Redesigning a minibinder against an allene oxide cyclase barrel-like domain

Our target was an allene oxide cyclase barrel-like domain-containing protein from Streptomycetaceae.

Target sequence: MRPLHRTAALTACVAAALAATLAPAGPAQAATPAPQVTGTLPGPWQPYRSKPFVDAAGDVCDFALRGDVVEDGEQIRTLAVDAAGTPTAQEVTGPLVLRYTDEATGAFVDRDLAGTAWLFHHPDGSQTWLVAGHLGLGIHAANPYQPRGYSVVGGVLALSIGTDHFPHVTAHAGPTEDVCATLTSMPPSS

Starting minibinder: MISIEEIIEEIVKLELKPGSDEKEFRKELRELFSKFEKGKSNEKKREEFRKELIKILRKYLII

The two are predicted to dock like this:
């Protein structure tokens, strides 16, 4: 048996916890050490960029799902740090448009994912995310908390990411779009 | 509504400042969420919500 998508998903979840607020992280991103933060808080706004991705058929949808970045003006800042200067709270906000493509058919939609996320990093390595506006949320088949799928979640939500690096929604108020279903309902790209 | 109360429960589980009045924290969150319309938003309303929420969070949380 080749290395399972679980290993790749766990690596992607760790990278996503630091980099990809509004979509599941691509499989290529390795975890990097959190930068030490010195100076006045909240820190300065810095550019933040969501990464493109491909989730293989069966990972989130029945087909291979591609996410491409159409527009990204996101920014991030540090709100709080621990005694060592490691961020414990961060804020990500700004415009984001992703293109979601069914790779089997070429059908695609563009989705407005503009919004804000507040990221809280707990001492045990788990995280809590609060999101207002939009979130592109991929739930991998290996996730033990929720059925697989890819959704654009609107409104306000709370998301828990455990030390196992699997996210799950703990509270939500607002609409949900099942992107896998939307793409399946569309004719092939012509 | 019930979903808003669940969101408030997740927020108040975060690390509070020593001596914070959790009842007042919940009240301020509830008032803000009551103003924010679910599923119907524009950039102006989202930015207003962001600014108001971060003020409340910094008042009661260690952030």
């Amino acid at each position: 048996m080749r290395p399972l998508h679980r290993t790749a998903a766990l690596t992607a979840c760790v990278a996503a916890a630091l980099a990809a607020t509004l979509a599941p992280a691509g499989p290529a991103q390795a975890a990097t050490p959190a930068p030490q933060v010195t100076g006045t808080l909240p820190g300065p706004w810095q550019p933040y960029r969501s990464k493109p991705f491909v989730d293989a058929a069966g990972d989130v949808c029945d087909f291979a799902l591609r996410g491409d970045v159409v527009e990204d003006g996101e920014q991030i800042r540090t709100l709080a740090v621990d005694a060592a200067g490691t961020p414990t709270a961060q804020e990500v906000t700004g415009p984001l448009v992703l293109r979601y493509t069914d790779e089997a058919t070429g059908a695609f939609v563009d989705r407005d994912l503009a919004g804000t996320a507040w990221l809280f990093h707990h001492p045990d390595g788990s995280q809590t995310w609060l999101v207002a506006g939009h979130l592109g949320l991929g739930i991998h088949a290996a996730n033990p908390y929720q059925p697989r799928g890819y959704s654009v979640v609107g409104g306000v939500l709370a998301l828990s990411i455990g030390t196992d690096h699997f996210p799950h929604v703990t509270a939500h108020a607002g609409p949900t779009e099942d992107v896998c279903a939307t793409l399946t309902s569309m004719p092939p790209s012509s | 509504m019930i979903s808003i109360e669940e969101i408030i429960e997740e927020i108040v589980k975060l690390e509070l400042k020593p001596g914070s009045d959790e009842k007042e924290f919940r009240k301020e969150l509830r008032e803000l969420f009551s103003k924010f319309e679910k599923g119907k938003s524009n950039e102006k309303k989202r930015e207003e919500f962001r600014k108001e929420l971060i003020k409340i969070l910094r008042k009661y949380l260690i952030i």

All the structures and binding effects described here were predicted by computer, not measured.

We began with R46F/R58V in the binder's third helix. Arg46 had grazed the target's Ala114, Gly133 and His134, and Arg58 had rested on its Pro42. Following these substitutions, the complex showed greatly impaired predicted binding. Phe46 settled against the target's Gly115, Thr116, Ala132 and Gly133, but Val58 had no lasting partner, and the binder's Arg50 lost some packing against target Glu91 and Thr93. That disturbance may have outweighed the new contacts.

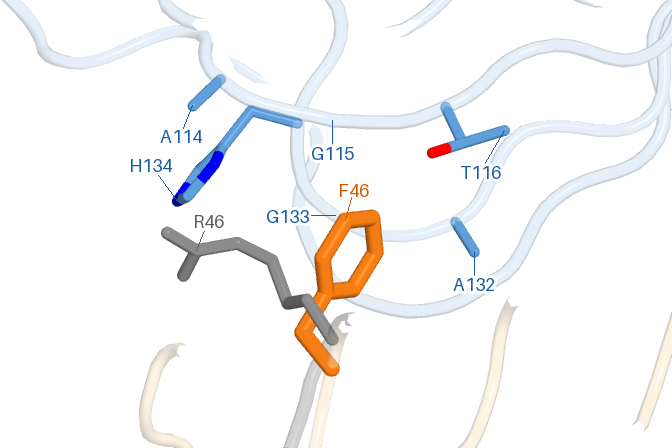
R46F beside target Ala114, Gly115, Thr116, Ala132, Gly133 and His134, with the old side chain gray, the new one orange and the target's residues blue. These views use one predicted model apiece and draw its polar contacts as dashes; the discussion ignores those that don't recur across predictions.

Next came F33M/G39S. Phe33, in the second helix, had touched the target's Val156, while Gly39 sat in a loop without steady target contact. The predicted verdict was a much poorer binder. Neither new residue engaged the target. Perhaps the ring had supported the binder's fold, or the loop needed glycine's flexibility, but the contacts alone hardly explained so large a loss.

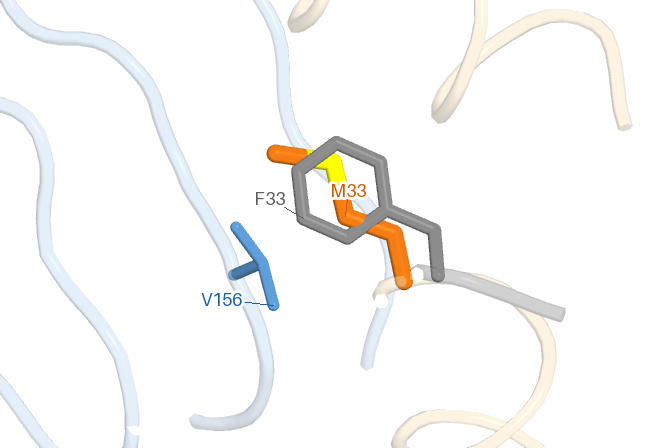
F33M near the target's Val156.

S3P/I7V changed the first helix. Ser3 had hydrogen-bonded to the backbone of the target's His172 and touched Ala173, and Ile7 had lain against its Val156, Ala171 and His172. With this pair applied, binding was predicted to strengthen. Pro3 gave up the hydrogen bond but kept Ala173, and Val7 kept all of isoleucine's partners. Proline may have steadied the start of the helix, or valine fitted more comfortably. This variant became the parent sequence.

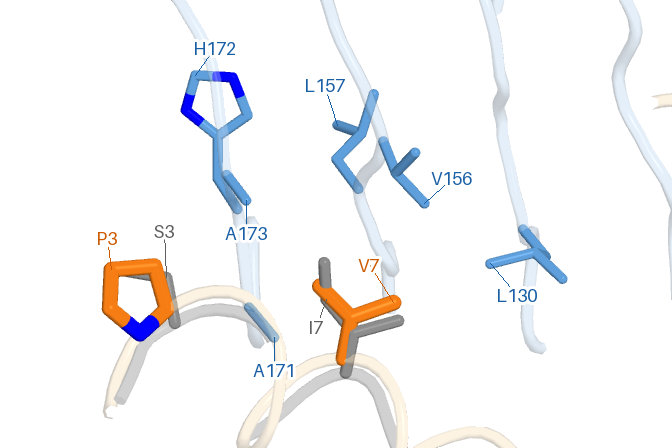
S3P/I7V with target residues including Val156, Ala171, His172 and Ala173.

R50P/L53W took us to the middle of the third helix. Arg50 had formed a salt bridge with the target's Glu91 and lain along Thr93, Thr116 and Trp118, despite the like charge of target Arg77 nearby. Leu53 had also leaned on Trp118. The predicted effect on binding was severely detrimental. The binder adopted a different pose, with Pro50 disengaged and Trp53 against the target's Leu130, Val156 and Leu157. Proline removes the charge and disrupts a mid-helix backbone, while tryptophan adds bulk, so either could have dislodged the helix.

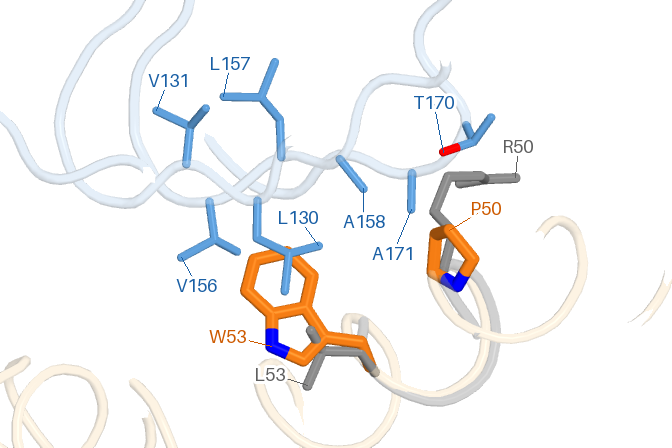
R50P/L53W near target Leu130, Val156 and Leu157, with the old binder laid onto the new pose.

We then tried L14T/F49M. Leu14, in the loop after the first helix, had nestled against the target's Phe120 and Thr128, and Phe49, in the third helix, against its Ala132. As a result of these substitutions, predicted affinity fell sharply. The binder could no longer be placed reliably. Threonine is shorter and more polar than leucine, and methionine more flexible than phenylalanine, so hydrophobic support may have weakened at both sites.

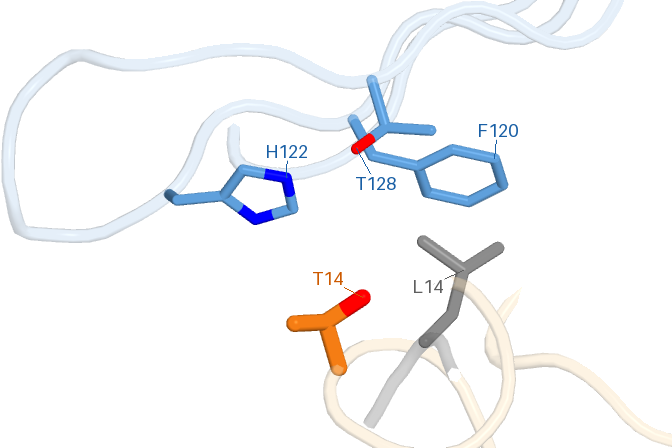
L14T beside the target's Phe120, His122 and Thr128.

The next step was E10I/L14F/I54Q. Glu10, in the first helix, had lain across the target's Ala158 and Thr170, Leu14 against its Phe120 and Thr128, and Ile54, in the third helix, against its Leu79. Following this change, the modelled complex showed badly impaired binding, and its arrangement was uncertain. Phenylalanine kept position 14 hydrophobic, so its shape may have mattered, though either companion substitution could have been responsible.

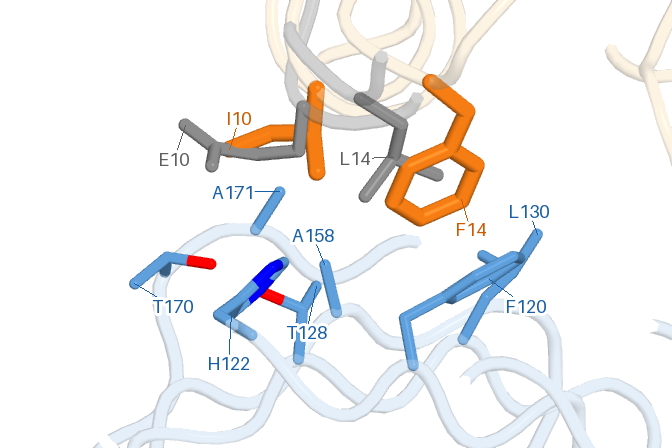
E10I/L14F with target residues including Phe120, Thr128, Ala158 and Thr170.

E6M/R50Y paired Glu6, which only brushed the target's Ala171 from the first helix, with the salt-bridging Arg50. The computed verdict was a far weaker binder. Met6 still only brushed Ala171, whereas Tyr50 left arginine's partners for the target's Ala132. The pose shifted, and the binder's Arg58 and Ile63 lost target Pro42 and Ala80, respectively. A neutral ring probably could not replace a long, charged side chain reaching Glu91.

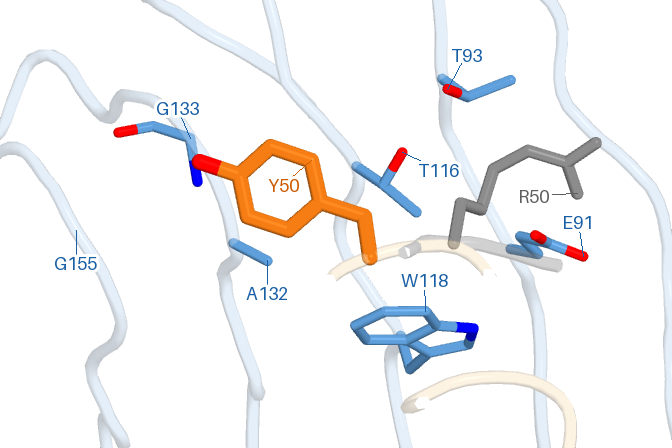
R50Y with target residues including Glu91, Thr93, Thr116, Trp118 and Ala132.

In F33Q/R46F, both original residues were peripheral in the parent sequence: Phe33 skimmed the target's Val156, and Arg46 its Ala114, Gly133 and His134. With these substitutions applied, binding was expected to weaken greatly. No trustworthy pose emerged. Both positions had now figured in large losses twice, suggesting that light contact need not make a residue expendable.

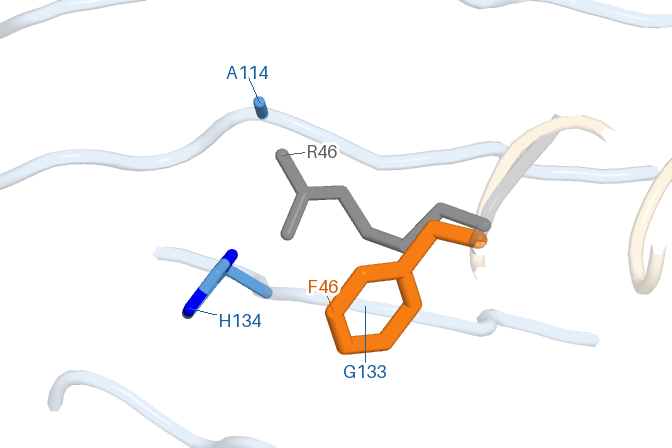
R46F near target Ala114, Gly133 and His134, with the variant laid onto the earlier design's pose.

L14Q/R58K revisited Leu14, against the target's Phe120 and Thr128, and Arg58, against its Pro42. The computed effect was strongly detrimental, and the binder's placement was unresolved. Lysine preserved the positive charge, whereas glutamine put a polar amide where leucine had met an aromatic ring. That made position 14 the likelier culprit, though it was not tested alone.

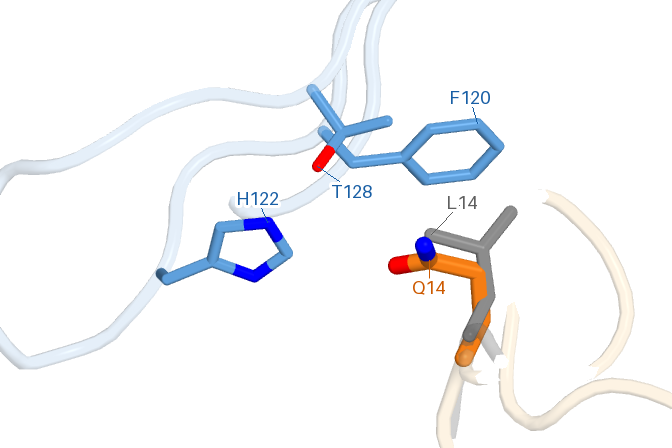
L14Q beside the target's Phe120, His122 and Thr128.

Then came R58N/I63W. Arg58 had rested on the target's Pro42, and Ile63, at the binder's tail, on its Ala80, Ala89 and Phe120. As a result of this pair, predicted affinity decreased. Asn58 lost steady contact, while Trp63 kept isoleucine's partners and added target Leu79. Other contacts formed too, but the binder's Leu57 came away from target Trp118. The bulky tail may have unsettled the helix before it.

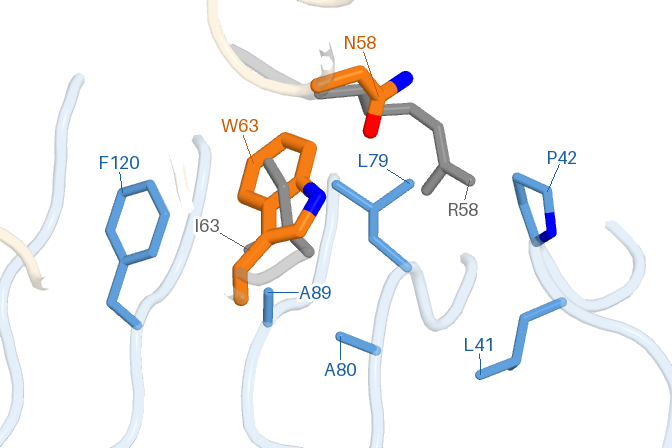
R58N/I63W with the target's Leu41, Pro42, Leu79, Ala80, Ala89 and Phe120.

We moved on to E6D/F49K/L61W. Glu6 had grazed the target's Ala171, Phe49 had covered its Ala132, and Leu61, in the tail, had touched its Phe120. Following these substitutions, predicted binding was severely impaired, with no dependable pose. Lysine would bring a charge to a nonpolar patch, and tryptophan might crowd Phe120, either of which could account for the loss.

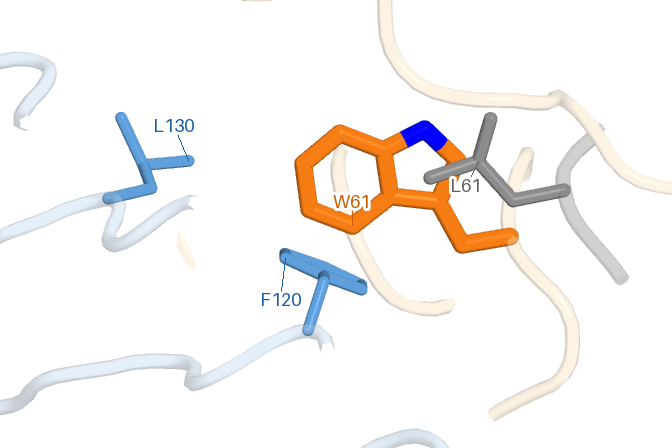
L61W beside the target's Phe120 and Leu130.

E10R/I11T/R50Q altered Glu10, on the target's Ala158 and Thr170, Ile11, on its Leu130, and Arg50, paired with its Glu91. The predicted verdict was a heavily impaired binder, with no well-defined position on the target. This step reversed one charge, made a hydrophobic contact more polar and removed the salt bridge, so the blame could not be apportioned.

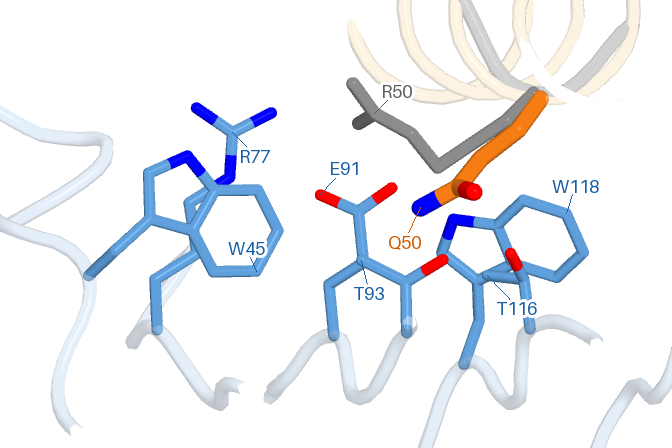
R50Q near target Arg77, Glu91, Thr93, Thr116 and Trp118, with the variant laid onto the earlier design's pose.

E10Y/R50N again replaced Glu10 and Arg50, with those same target partners, while leaving Ile11 alone. With this pair applied, binding was expected to weaken drastically, and again the model found no convincing arrangement. Asparagine lacks arginine's reach and charge. Every replacement of Arg50 had accompanied a large loss, which pointed to its salt bridge and packing as an anchor.

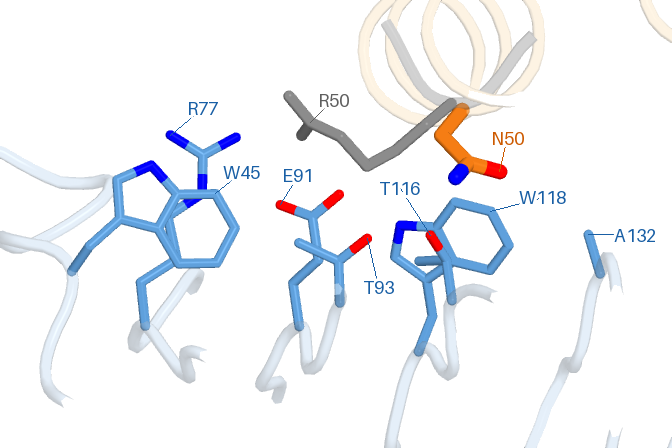
R50N near target Arg77, Glu91, Thr93, Thr116 and Trp118, with the variant laid onto the earlier design's pose.

Next was E6K/I54Q/I63V. Glu6 had brushed the target's Ala171, Ile54 had met its Leu79, and Ile63 its Ala80, Ala89 and Phe120. The predicted effect on binding was detrimental. Lys6 remained marginal, Gln54 only skimmed the target's Arg77, Leu79, Glu91 and Trp118, and Val63 lost Ala80. Packing had apparently been surrendered with little in return.

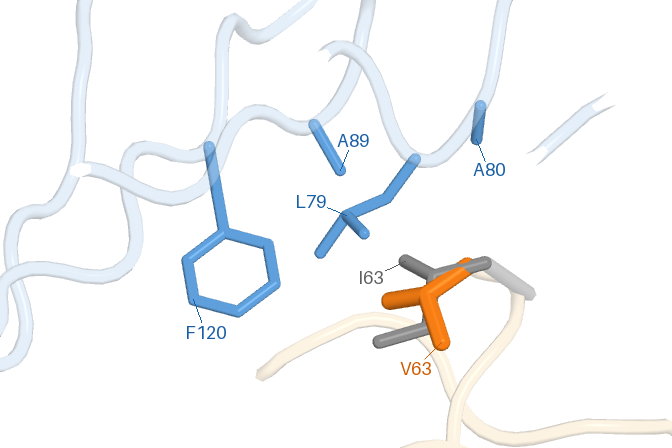
I63V with the target's Leu79, Ala80, Ala89 and Phe120.

E15P/I54T combined a loop residue, Glu15, which had no regular target contact, with Ile54, which lay against the target's Leu79. As a result of these substitutions, predicted affinity increased. Thr54 hydrogen-bonded to the target's Glu91 and Trp118, and the binder's Arg50 gained contact with target Trp45. A short hydroxyl-bearing side chain seemed to suit these polar groups better than glutamine had. Pro15 stayed clear of the target but may have helped by stiffening its loop. Both substitutions entered the parent sequence.

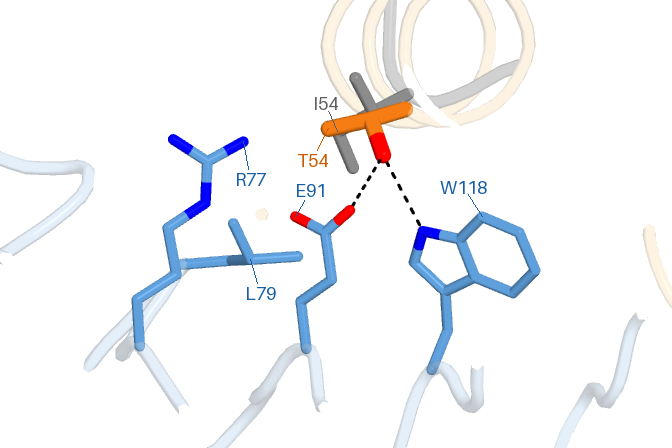
I54T with the target's Arg77, Leu79, Glu91 and Trp118.

In I11V/S34T/E37L, Ile11 had touched the target's Leu130, while Ser34 and Glu37, in the second helix, had no lasting target partners. Following this change, the complex showed improved predicted binding. Val11 kept Leu130, Thr34 stayed unengaged, and Leu37 reached the target's Gly155. The binder's Phe36 also came onto target Ala132, Gly155 and Val156, although its Ile4 left target Ala173. Drawing the second helix onto this nonpolar patch plausibly explained the gain, and all three substitutions were carried forward.

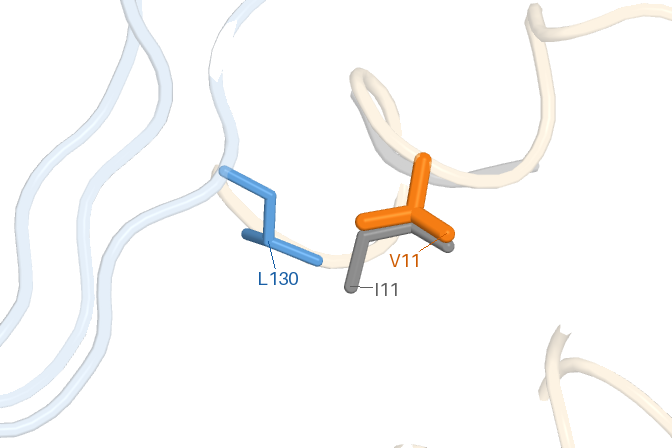
I11V beside the target's Leu130.

We then made P3S/F49L/I63L. Pro3 had touched the target's Ala173, Phe49 by now spanned its Trp118, Ala132 and Val156, and Ile63 lay on its Ala89 and Phe120. The computed verdict was a roughly equivalent binder. Ser3 only grazed target His172 and Ala173, Leu49 kept just Trp118, and Leu63 just Phe120, while the binder's Leu53 gained target Leu130. Conservative hydrophobic swaps seemed tolerable, and the parent sequence stayed.

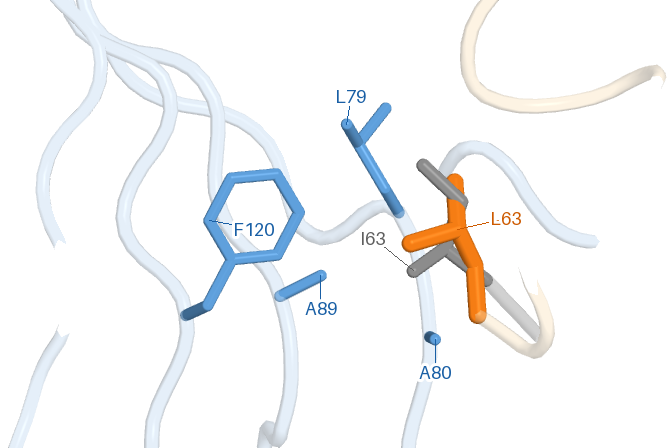
I63L with the target's Leu79, Ala80, Ala89 and Phe120.

R58L/I63L replaced Arg58, which now hydrogen-bonded to the backbone of the target's Leu41 besides touching Pro42, and Ile63, on its Ala89 and Phe120. With this pair applied, binding was predicted to remain about the same. Leu58 brushed target Pro42 and Leu79, while Leu63 kept isoleucine's partners and formed a backbone hydrogen bond to target Thr88. This may have offset the lost bond, but Arg58 was evidently not indispensable. The parent sequence was retained.

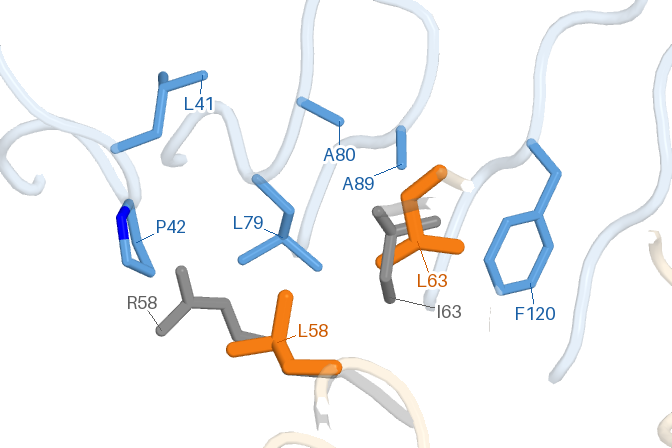
R58L/I63L with the target's Leu41, Pro42, Leu79, Ala80, Ala89 and Phe120.

The best design overall thus carried S3P/I7V/I11V/E15P/S34T/E37L/I54T. It was predicted to bind far better than the starting design, with a confidently modelled interface.

Final minibinder: MIPIEEVIEEVVKLPLKPGSDEKEFRKELRELFTKFLKGKSNEKKREEFRKELTKILRKYLII

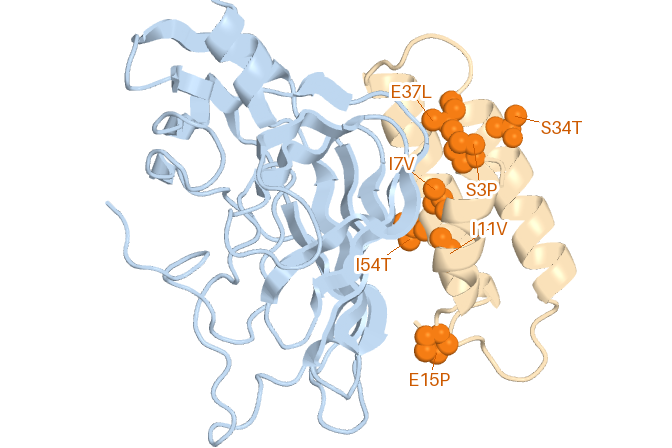
The whole final complex, with the target pale blue, the binder pale orange and side chains that differ from the start as orange spheres.

So what did this target want? Since substitutions always came in groups, the lessons for single positions are inferences. The predictions favored a polar anchor on the binder's third helix: Arg50 salt-bridged to the target's Glu91, with Thr54 hydrogen-bonded to Glu91 and Trp118. Around it they favored hydrophobic side chains, with phenylalanine or leucine at 49 and leucines at 53 and 57 against target Trp118, and Leu14, Leu61 and isoleucine or leucine at 63 against target Phe120. Compact valines at 7 and 11 suited the target's Val156 and Leu130, Phe36 and Leu37 covered the patch around its Gly155, and position 58 accepted arginine or leucine.

The predictions argued against replacing the binder's Arg50, Leu14 or Glu10, and for caution with Phe33 and Arg46. They also disfavored variants with lysine or methionine at 49, glutamine at 54, or tryptophan at 53, 61 or 63. Modest, well-fitted side chains around an intact salt bridge fared better than added bulk.